The starting design was a nanobody modelled against an AtuA-like ferredoxin-fold domain-containing protein from Actinomycetes, with its CDR loops and part of its framework resting on the target. All structures and binding effects described here were predicted by computer, and none was measured.

Target sequence: MTVVTRRLWDIAHARAGDKGDSSILLLRTYPGEDFGTLVAVLTVARVAEHFQVPADAVSITPVPRLSALTLVVRGGLAGGVTRSPRVDPHGKTLSGHLLDLRVPWPVSDRHPDVEAS

Starting nanobody: QVQLQESGGGLVQAGGSLRLSCTYSGQTSNIGLLGWFRQAPGKERETVATIATNFGVPQYADAVKGRFTISRDNAKDTVYLEMNSLKPEDTAVYYCASLSVYPDVSGKFNWGQGTQVTVSS

The two are predicted to dock like this:
Amino acid sequence: MTVVTRRLWDIAHARAGDKGDSSILLLRTYPGEDFGTLVAVLTVARVAEHFQVPADAVSITPVPRLSALTLVVRGGLAGGVTRSPRVDPHGKTLSGHLLDLRVPWPVSDRHPDVEAS
Amino acid sequence: QVQLQESGGGLVQAGGSLRLSCTYSGQTSNIGLLGWFRQAPGKERETVATIATNFGVPQYADAVKGRFTISRDNAKDTVYLEMNSLKPEDTAVYYCASLSVYPDVSGKFNWGQGTQVTVSS
């Protein structure tokens, strides 16, 4: 069992919307990715740091039947992360910014398939 | 660092039950995943069951679904594995492990010493 670093971009797709002064994000694992692992590794502290908001401005709620997490980020629109060229050099949407986040990811040791030479 | 200690292993007849316990201590506030793993002689270590510390989401290997239950007592910093309907193929050393998921993006499982479970036919 090893732990690798993965971007959320490679694990899940995301959609974003607004509700008042908050951003609402839905993060749904691709088929074949372990939703339970995503729940375990994506913490409020890491999301808050990534969006440059206080930890109490972030909530994460699982929707297991959809293999999804709902994230609510208060003040993220005013936080400057999506407005800063250094943080978002590609002009990405809020969901694209979320998908740049990196997490530790436990994986089983797998030998690559080795074809007979 | 996180320290883990297993207990509850032993010899049991096929069809029997056993409960493993694992206490964890140290820098536990950023543990995201706790789990039970096993290694039979001559085999690779395999996942048996895991539980996310956020929301208590359990996951099970197919071979143990319906027979084993992982649970956590947050007040005692303890994770359990209830093993029912045991089979000789469940014979292995069982390890408790944790994964700290913050602040680092790369990490390692912290492992206990292991406890032997032997299921006789």

Numbering runs sequentially along each chain, with no antibody scheme. The binder's L33, A52 and Q59 lay against a target helix at G36 and A40, while its F55 reached target V39, I60 and P62. CDR3 ran past target R46, hydrogen bonding to it through the loop's backbone, and covered strand residues V3, T5, R102, P104 and P106. The binder's framework residues F37 and W111 met target M1. Each variant was compared with the parent sequence, meaning the best design up to that point. Mutations always refer to the binder.

The first variant, Y102L, replaced a CDR3 tyrosine that packed against target A45 and R46. It was predicted to weaken binding greatly. The leucine made a backbone hydrogen bond to R46 but lost the packing, which suggested that a broad aromatic ring suited the arginine's long side chain better than a shorter, branched group.

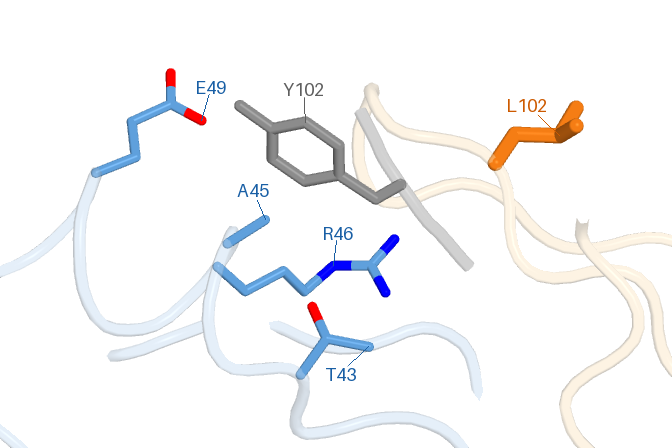
Y102L beside target T43, A45, R46 and E49, with the old side chain in gray, the new one in orange and target residues in blue. The close-ups each come from a single predicted structure, whose polar contacts are dashed; the text goes by what most predictions agree on, which may be fewer bonds.

G32L/D104N changed a CDR1 glycine that grazed target A40 and a CDR3 aspartate whose backbone hydrogen bonded to target R46. The pair was far inferior by the score, and no reliable pose emerged. Leucine may have crowded the helix, or the lost negative charge may have mattered near the arginine; the two effects could not be separated.

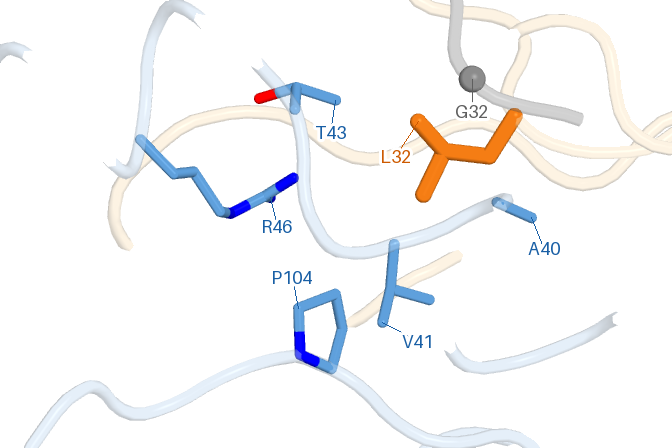
G32L with target A40, V41, T43, R46 and P104.

In S106D/G107S, the original CDR3 residues had only brushed target T5 and V3, respectively. Predicted binding was sharply diminished, and the nanobody could not be placed with confidence. Such light contacts explained little, although added charge or the loss of glycine's flexibility might have disturbed the loop.

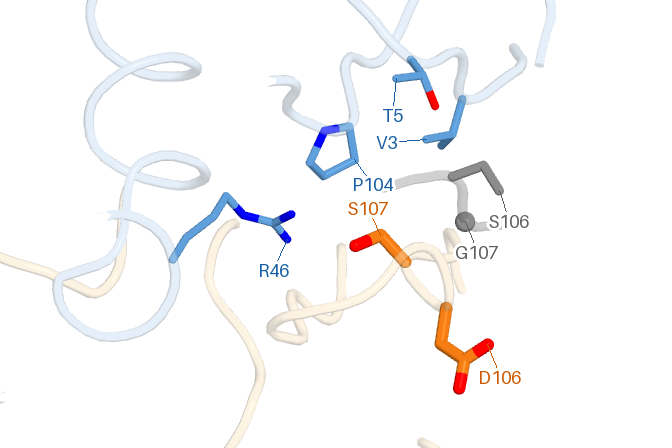
S106D and G107S with target V3, T5, R46 and P104.

F55A/V101S altered both CDR2 and CDR3. The phenylalanine had covered target V39, I60 and P62, and the valine had packed on target V41 and P104 while its backbone bonded to R46. This variant was predicted to weaken binding severely and had no dependable pose. Nonpolar surface had been removed from separate hydrophobic patches, and either loss could have been responsible.

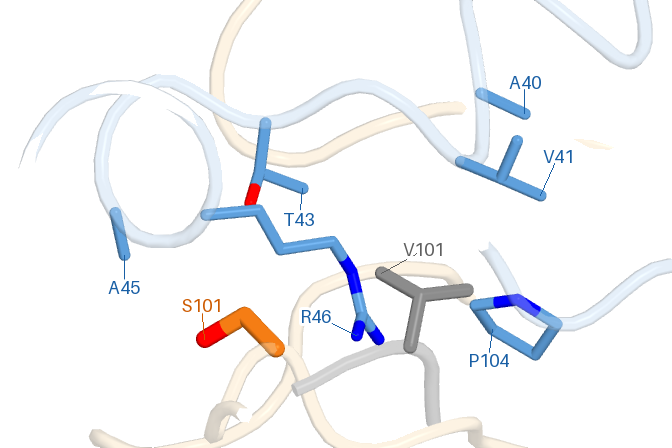
V101S with target A40, V41, T43, A45, R46 and P104.

Next, L99D put an aspartate in place of the CDR3 leucine lying on target V3 and P106. By the score it was greatly inferior, leaving the binding mode uncertain. A carboxylate is costly to take out of water, and valine and proline side chains probably offered nothing in return.

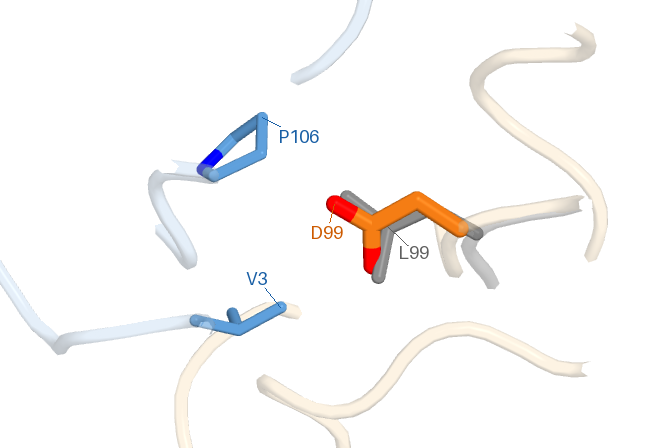
L99D near target V3 and P106, with the variant laid onto the parent's pose.

V101D changed only the valine that sat against target V41 and P104 and bonded to R46 through its backbone. The mutation was predicted to diminish binding substantially, and no convincing complex formed in the model. Despite the nearby arginine, the site appeared to need a nonpolar side chain, a reading consistent with the earlier serine variant.

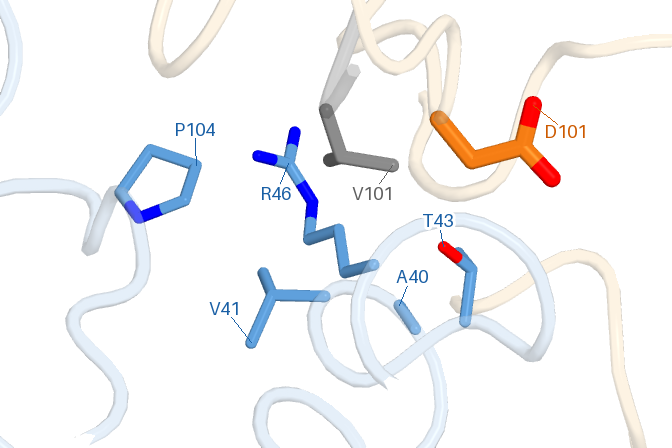
V101D among target A40, V41, T43, R46 and P104.

D104M revisited the aspartate whose main chain bonded to target R46. Predicted binding was essentially unchanged, so the parent sequence was kept. Methionine preserved the same hydrogen bond, as might be expected of a backbone contact. The charge therefore seemed dispensable, making G32L the likelier, though unproven, problem in G32L/D104N.

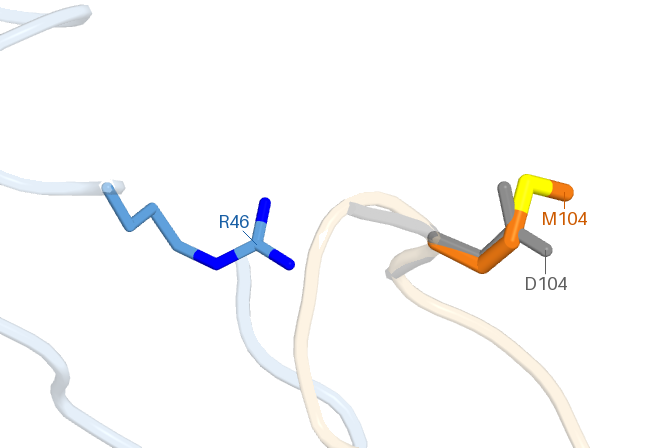
D104M next to target R46.

L33V/S106E shortened the CDR1 leucine packed on target A40 and made an acid of the serine that skimmed target T5. Together the mutations were predicted to weaken binding markedly, with no trustworthy pose. Valine may have fallen short of the helix, but this was also another variant with a negative charge at binder position 106.

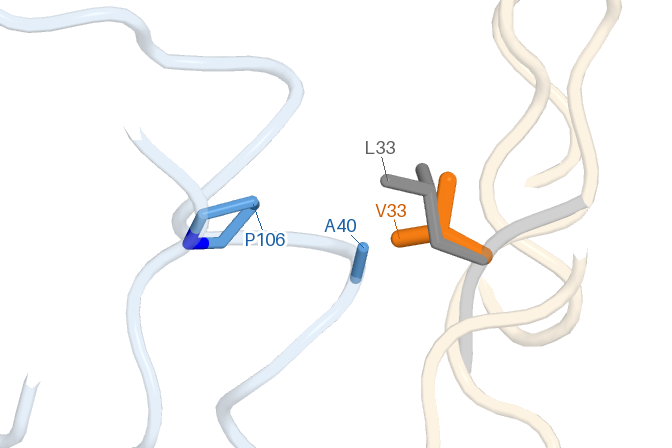
L33V near target A40 and P106, with the variant superimposed on the parent's pose.

A52Q/F109R replaced a CDR2 alanine resting on target A40 and a CDR3 phenylalanine spanning target M1, V3 and P106. The result was far inferior by the score and lacked a settled orientation. Both mutations brought long polar side chains to nonpolar contacts, so crowding at the helix and a poorly accommodated charge were both plausible causes.

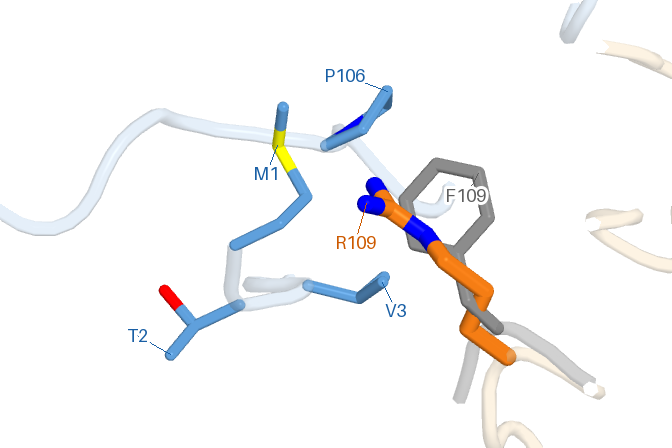
F109R near target M1, T2, V3 and P106, with the variant overlaid on the parent's pose.

Q59N removed a methylene from the CDR2 glutamine that lay against target G36. It was predicted to diminish binding strongly. The asparagine hydrogen bonded to target D34 instead, and the binder's V57 gained packing on target F35. These contacts did not explain the decline, but they showed that a new hydrogen bond need not mean a better design.

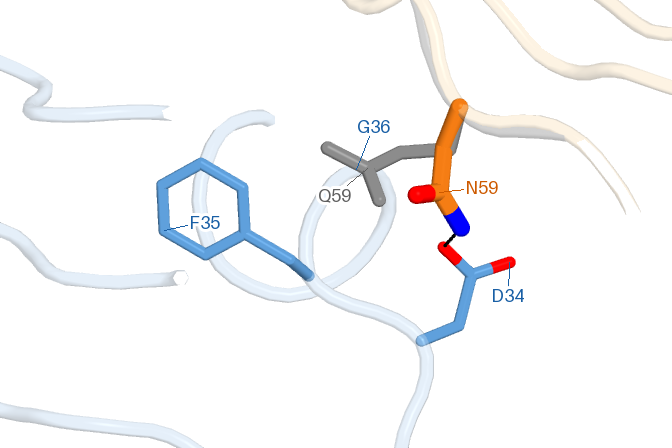
Q59N with target D34, F35 and G36, with the parent laid onto the variant's pose.

N54Q/V105A lengthened a CDR2 asparagine that just reached target V39 and L42, and trimmed a CDR3 valine that packed on target T5 and R102 and made a backbone hydrogen bond to T5. The combination was predicted to strengthen binding and became the parent sequence. Q54 now packed on V39 and hydrogen bonded to the backbone of V39 and L42, while A105 gave up T5 and lay against target R46 and R102. Glutamine's extra reach was an appealing explanation, although neither mutation was tested alone.

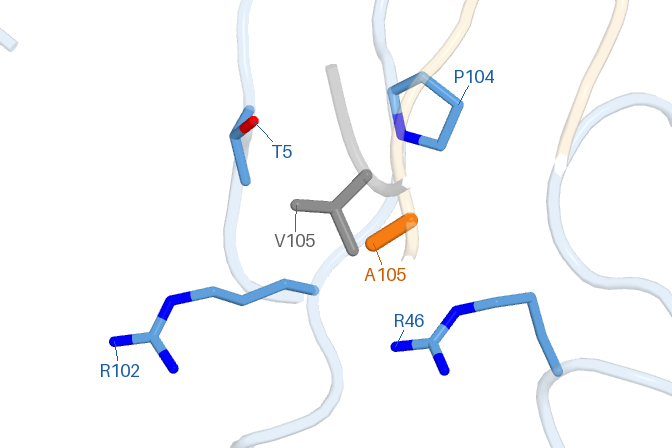
V105A with target T5, R46, R102 and P104.

On this background, L99Q exchanged the leucine, now packed on target P106, for a neutral amide. A large weakening of binding was predicted, and the pose became unreliable. Since glutamine and aspartate had both fared badly, the position seemed to require hydrophobic character, and avoiding charge was not enough.

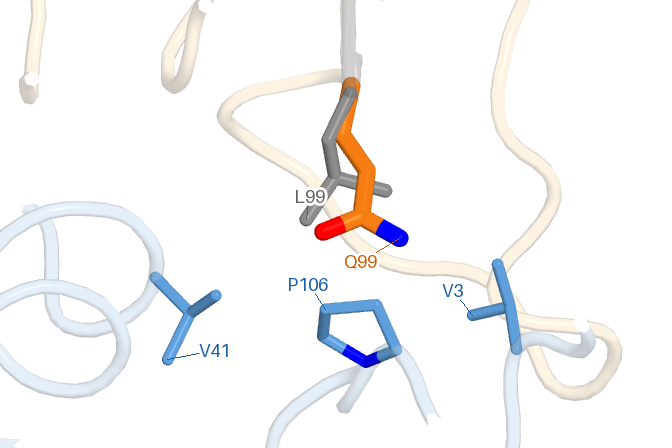
L99Q near target V3, V41 and P106, with the variant placed on the parent's pose.

K108T changed a CDR3 lysine that had no consistent contact with the target. It was predicted to boost binding and was carried forward with N54Q/V105A. The threonine only grazed target V3, while the binder lost the packing of its Q59 on target G36 and the backbone bond from its P103 to target R46. The contacts gave no clear reason for the gain; a compact, β-branched residue may have favored a suitable loop shape.

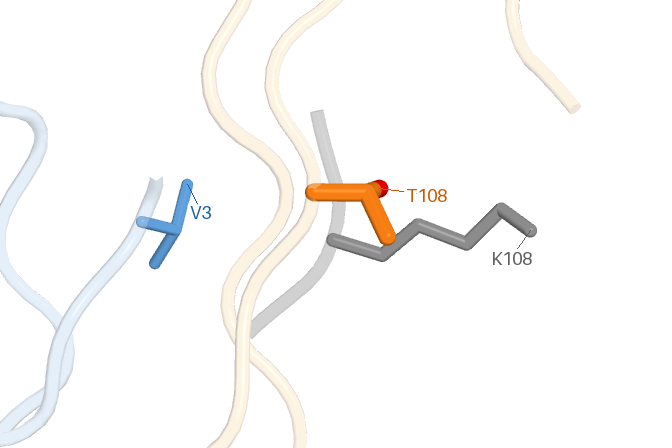
K108T near target V3.

P58K/F109I combined a change at a CDR2 proline, which made no lasting target contact, with one at the phenylalanine then lying on target M1 and P106. The variant was about level with the parent sequence by the score and was not adopted. K58 stayed clear of the target, and I109 packed on M1, V3 and P106. Set beside the arginine variant, this suggested that the patch needed a sizeable hydrophobic group but not necessarily a ring.

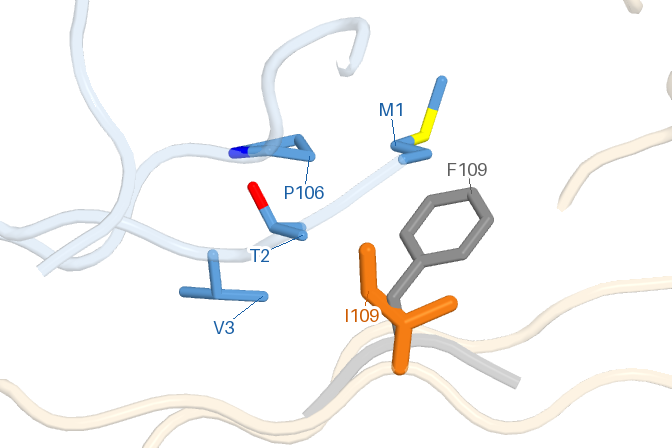
F109I with target M1, T2, V3 and P106.

S106E was then tried alone, at a serine that by now lightly touched target P104. It was predicted to weaken binding. The glutamate merely brushed target T5 and found no charged partner. Every variant with an acid here had lost ground, suggesting a poor site for negative charge, though the companion mutations may have added to the larger, earlier losses.

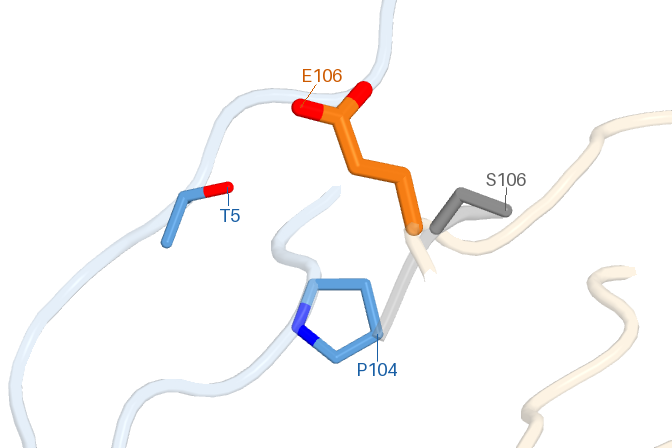
S106E with target T5 and P104.

A52G/P103A reduced the alanine packed on target V39 and A40 and replaced a CDR3 proline in marginal contact with target R46 and E49. The pair proved far inferior by the score. G52 had no steady contact, and the binder's Q54 lost its hydrogen bond to the V39 backbone, although A103 made a backbone bond to R46. The missing methyl may have loosened CDR2, and both mutations could have made their loops more flexible.

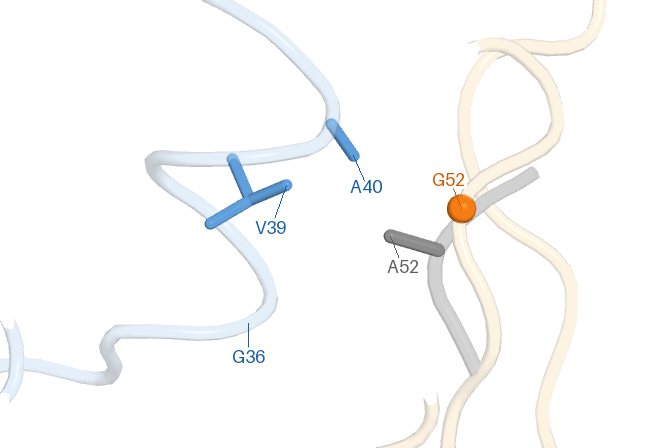
A52G with target G36, V39 and A40.

Q54T/T108Y replaced the glutamine bonded to the backbone of target V39 and L42, along with the threonine that grazed target V3. The mutations were predicted to diminish binding. T54 scarcely reached V39, Y108 made no stable contact, and the binder's F55 slipped off target I60. New contacts from binder Q59 to target D34 and from binder P103 to target A45 and R46 evidently did not compensate. Threonine, like asparagine, seemed too short at position 54, but the tyrosine may have shared the blame.

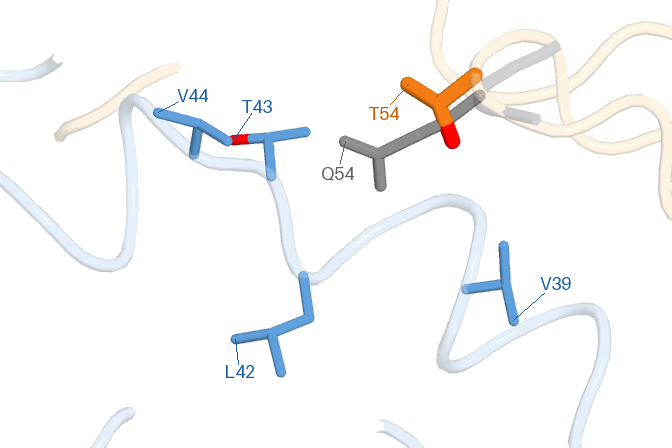
Q54T with target V39, L42, T43 and V44.

The best design overall was N54Q/V105A/K108T. It was far superior to the starting design by the score, and its interface was modelled with confidence.

Final nanobody: QVQLQESGGGLVQAGGSLRLSCTYSGQTSNIGLLGWFRQAPGKERETVATIATQFGVPQYADAVKGRFTISRDNAKDTVYLEMNSLKPEDTAVYYCASLSVYPDASGTFNWGQGTQVTVSS

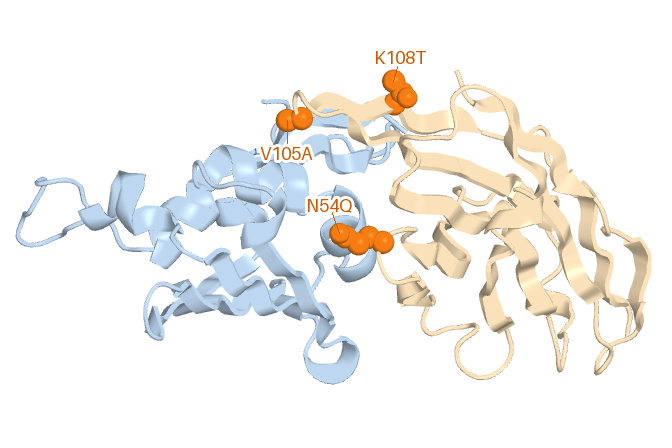
The final complex, with the target in pale blue, the binder in pale orange and the side chains that differ from the start as orange spheres.

For this target, the predictions favored a largely hydrophobic interface. In CDR3, binder L99 on target P106 and binder V101 on target V41 and P104 called for nonpolar side chains. Binder position 109 appeared to accept phenylalanine or isoleucine, covering target M1 alongside the framework's F37 and W111. Binder L33 and the small A52 lay on target A40, while binder F55 and V57 covered the patch formed by target F35, V39, I60 and P62, although none of these was mutated alone. The favored polar feature was a glutamine at binder position 54, long enough to reach the backbone of target V39 and L42. A salt bridge from binder E44 to target R110 was also present but untested.

Elsewhere in the binder, the predictions favored keeping Y102 and Q59, though neither was a main contact in the final model, with compact residues at 105 and 108; position 104 tolerated methionine. They argued against polar or acidic groups at 99 and 101 and an acid at 106, and, less certainly, against bulk at 32, resizing A52 or placing a charge at 109.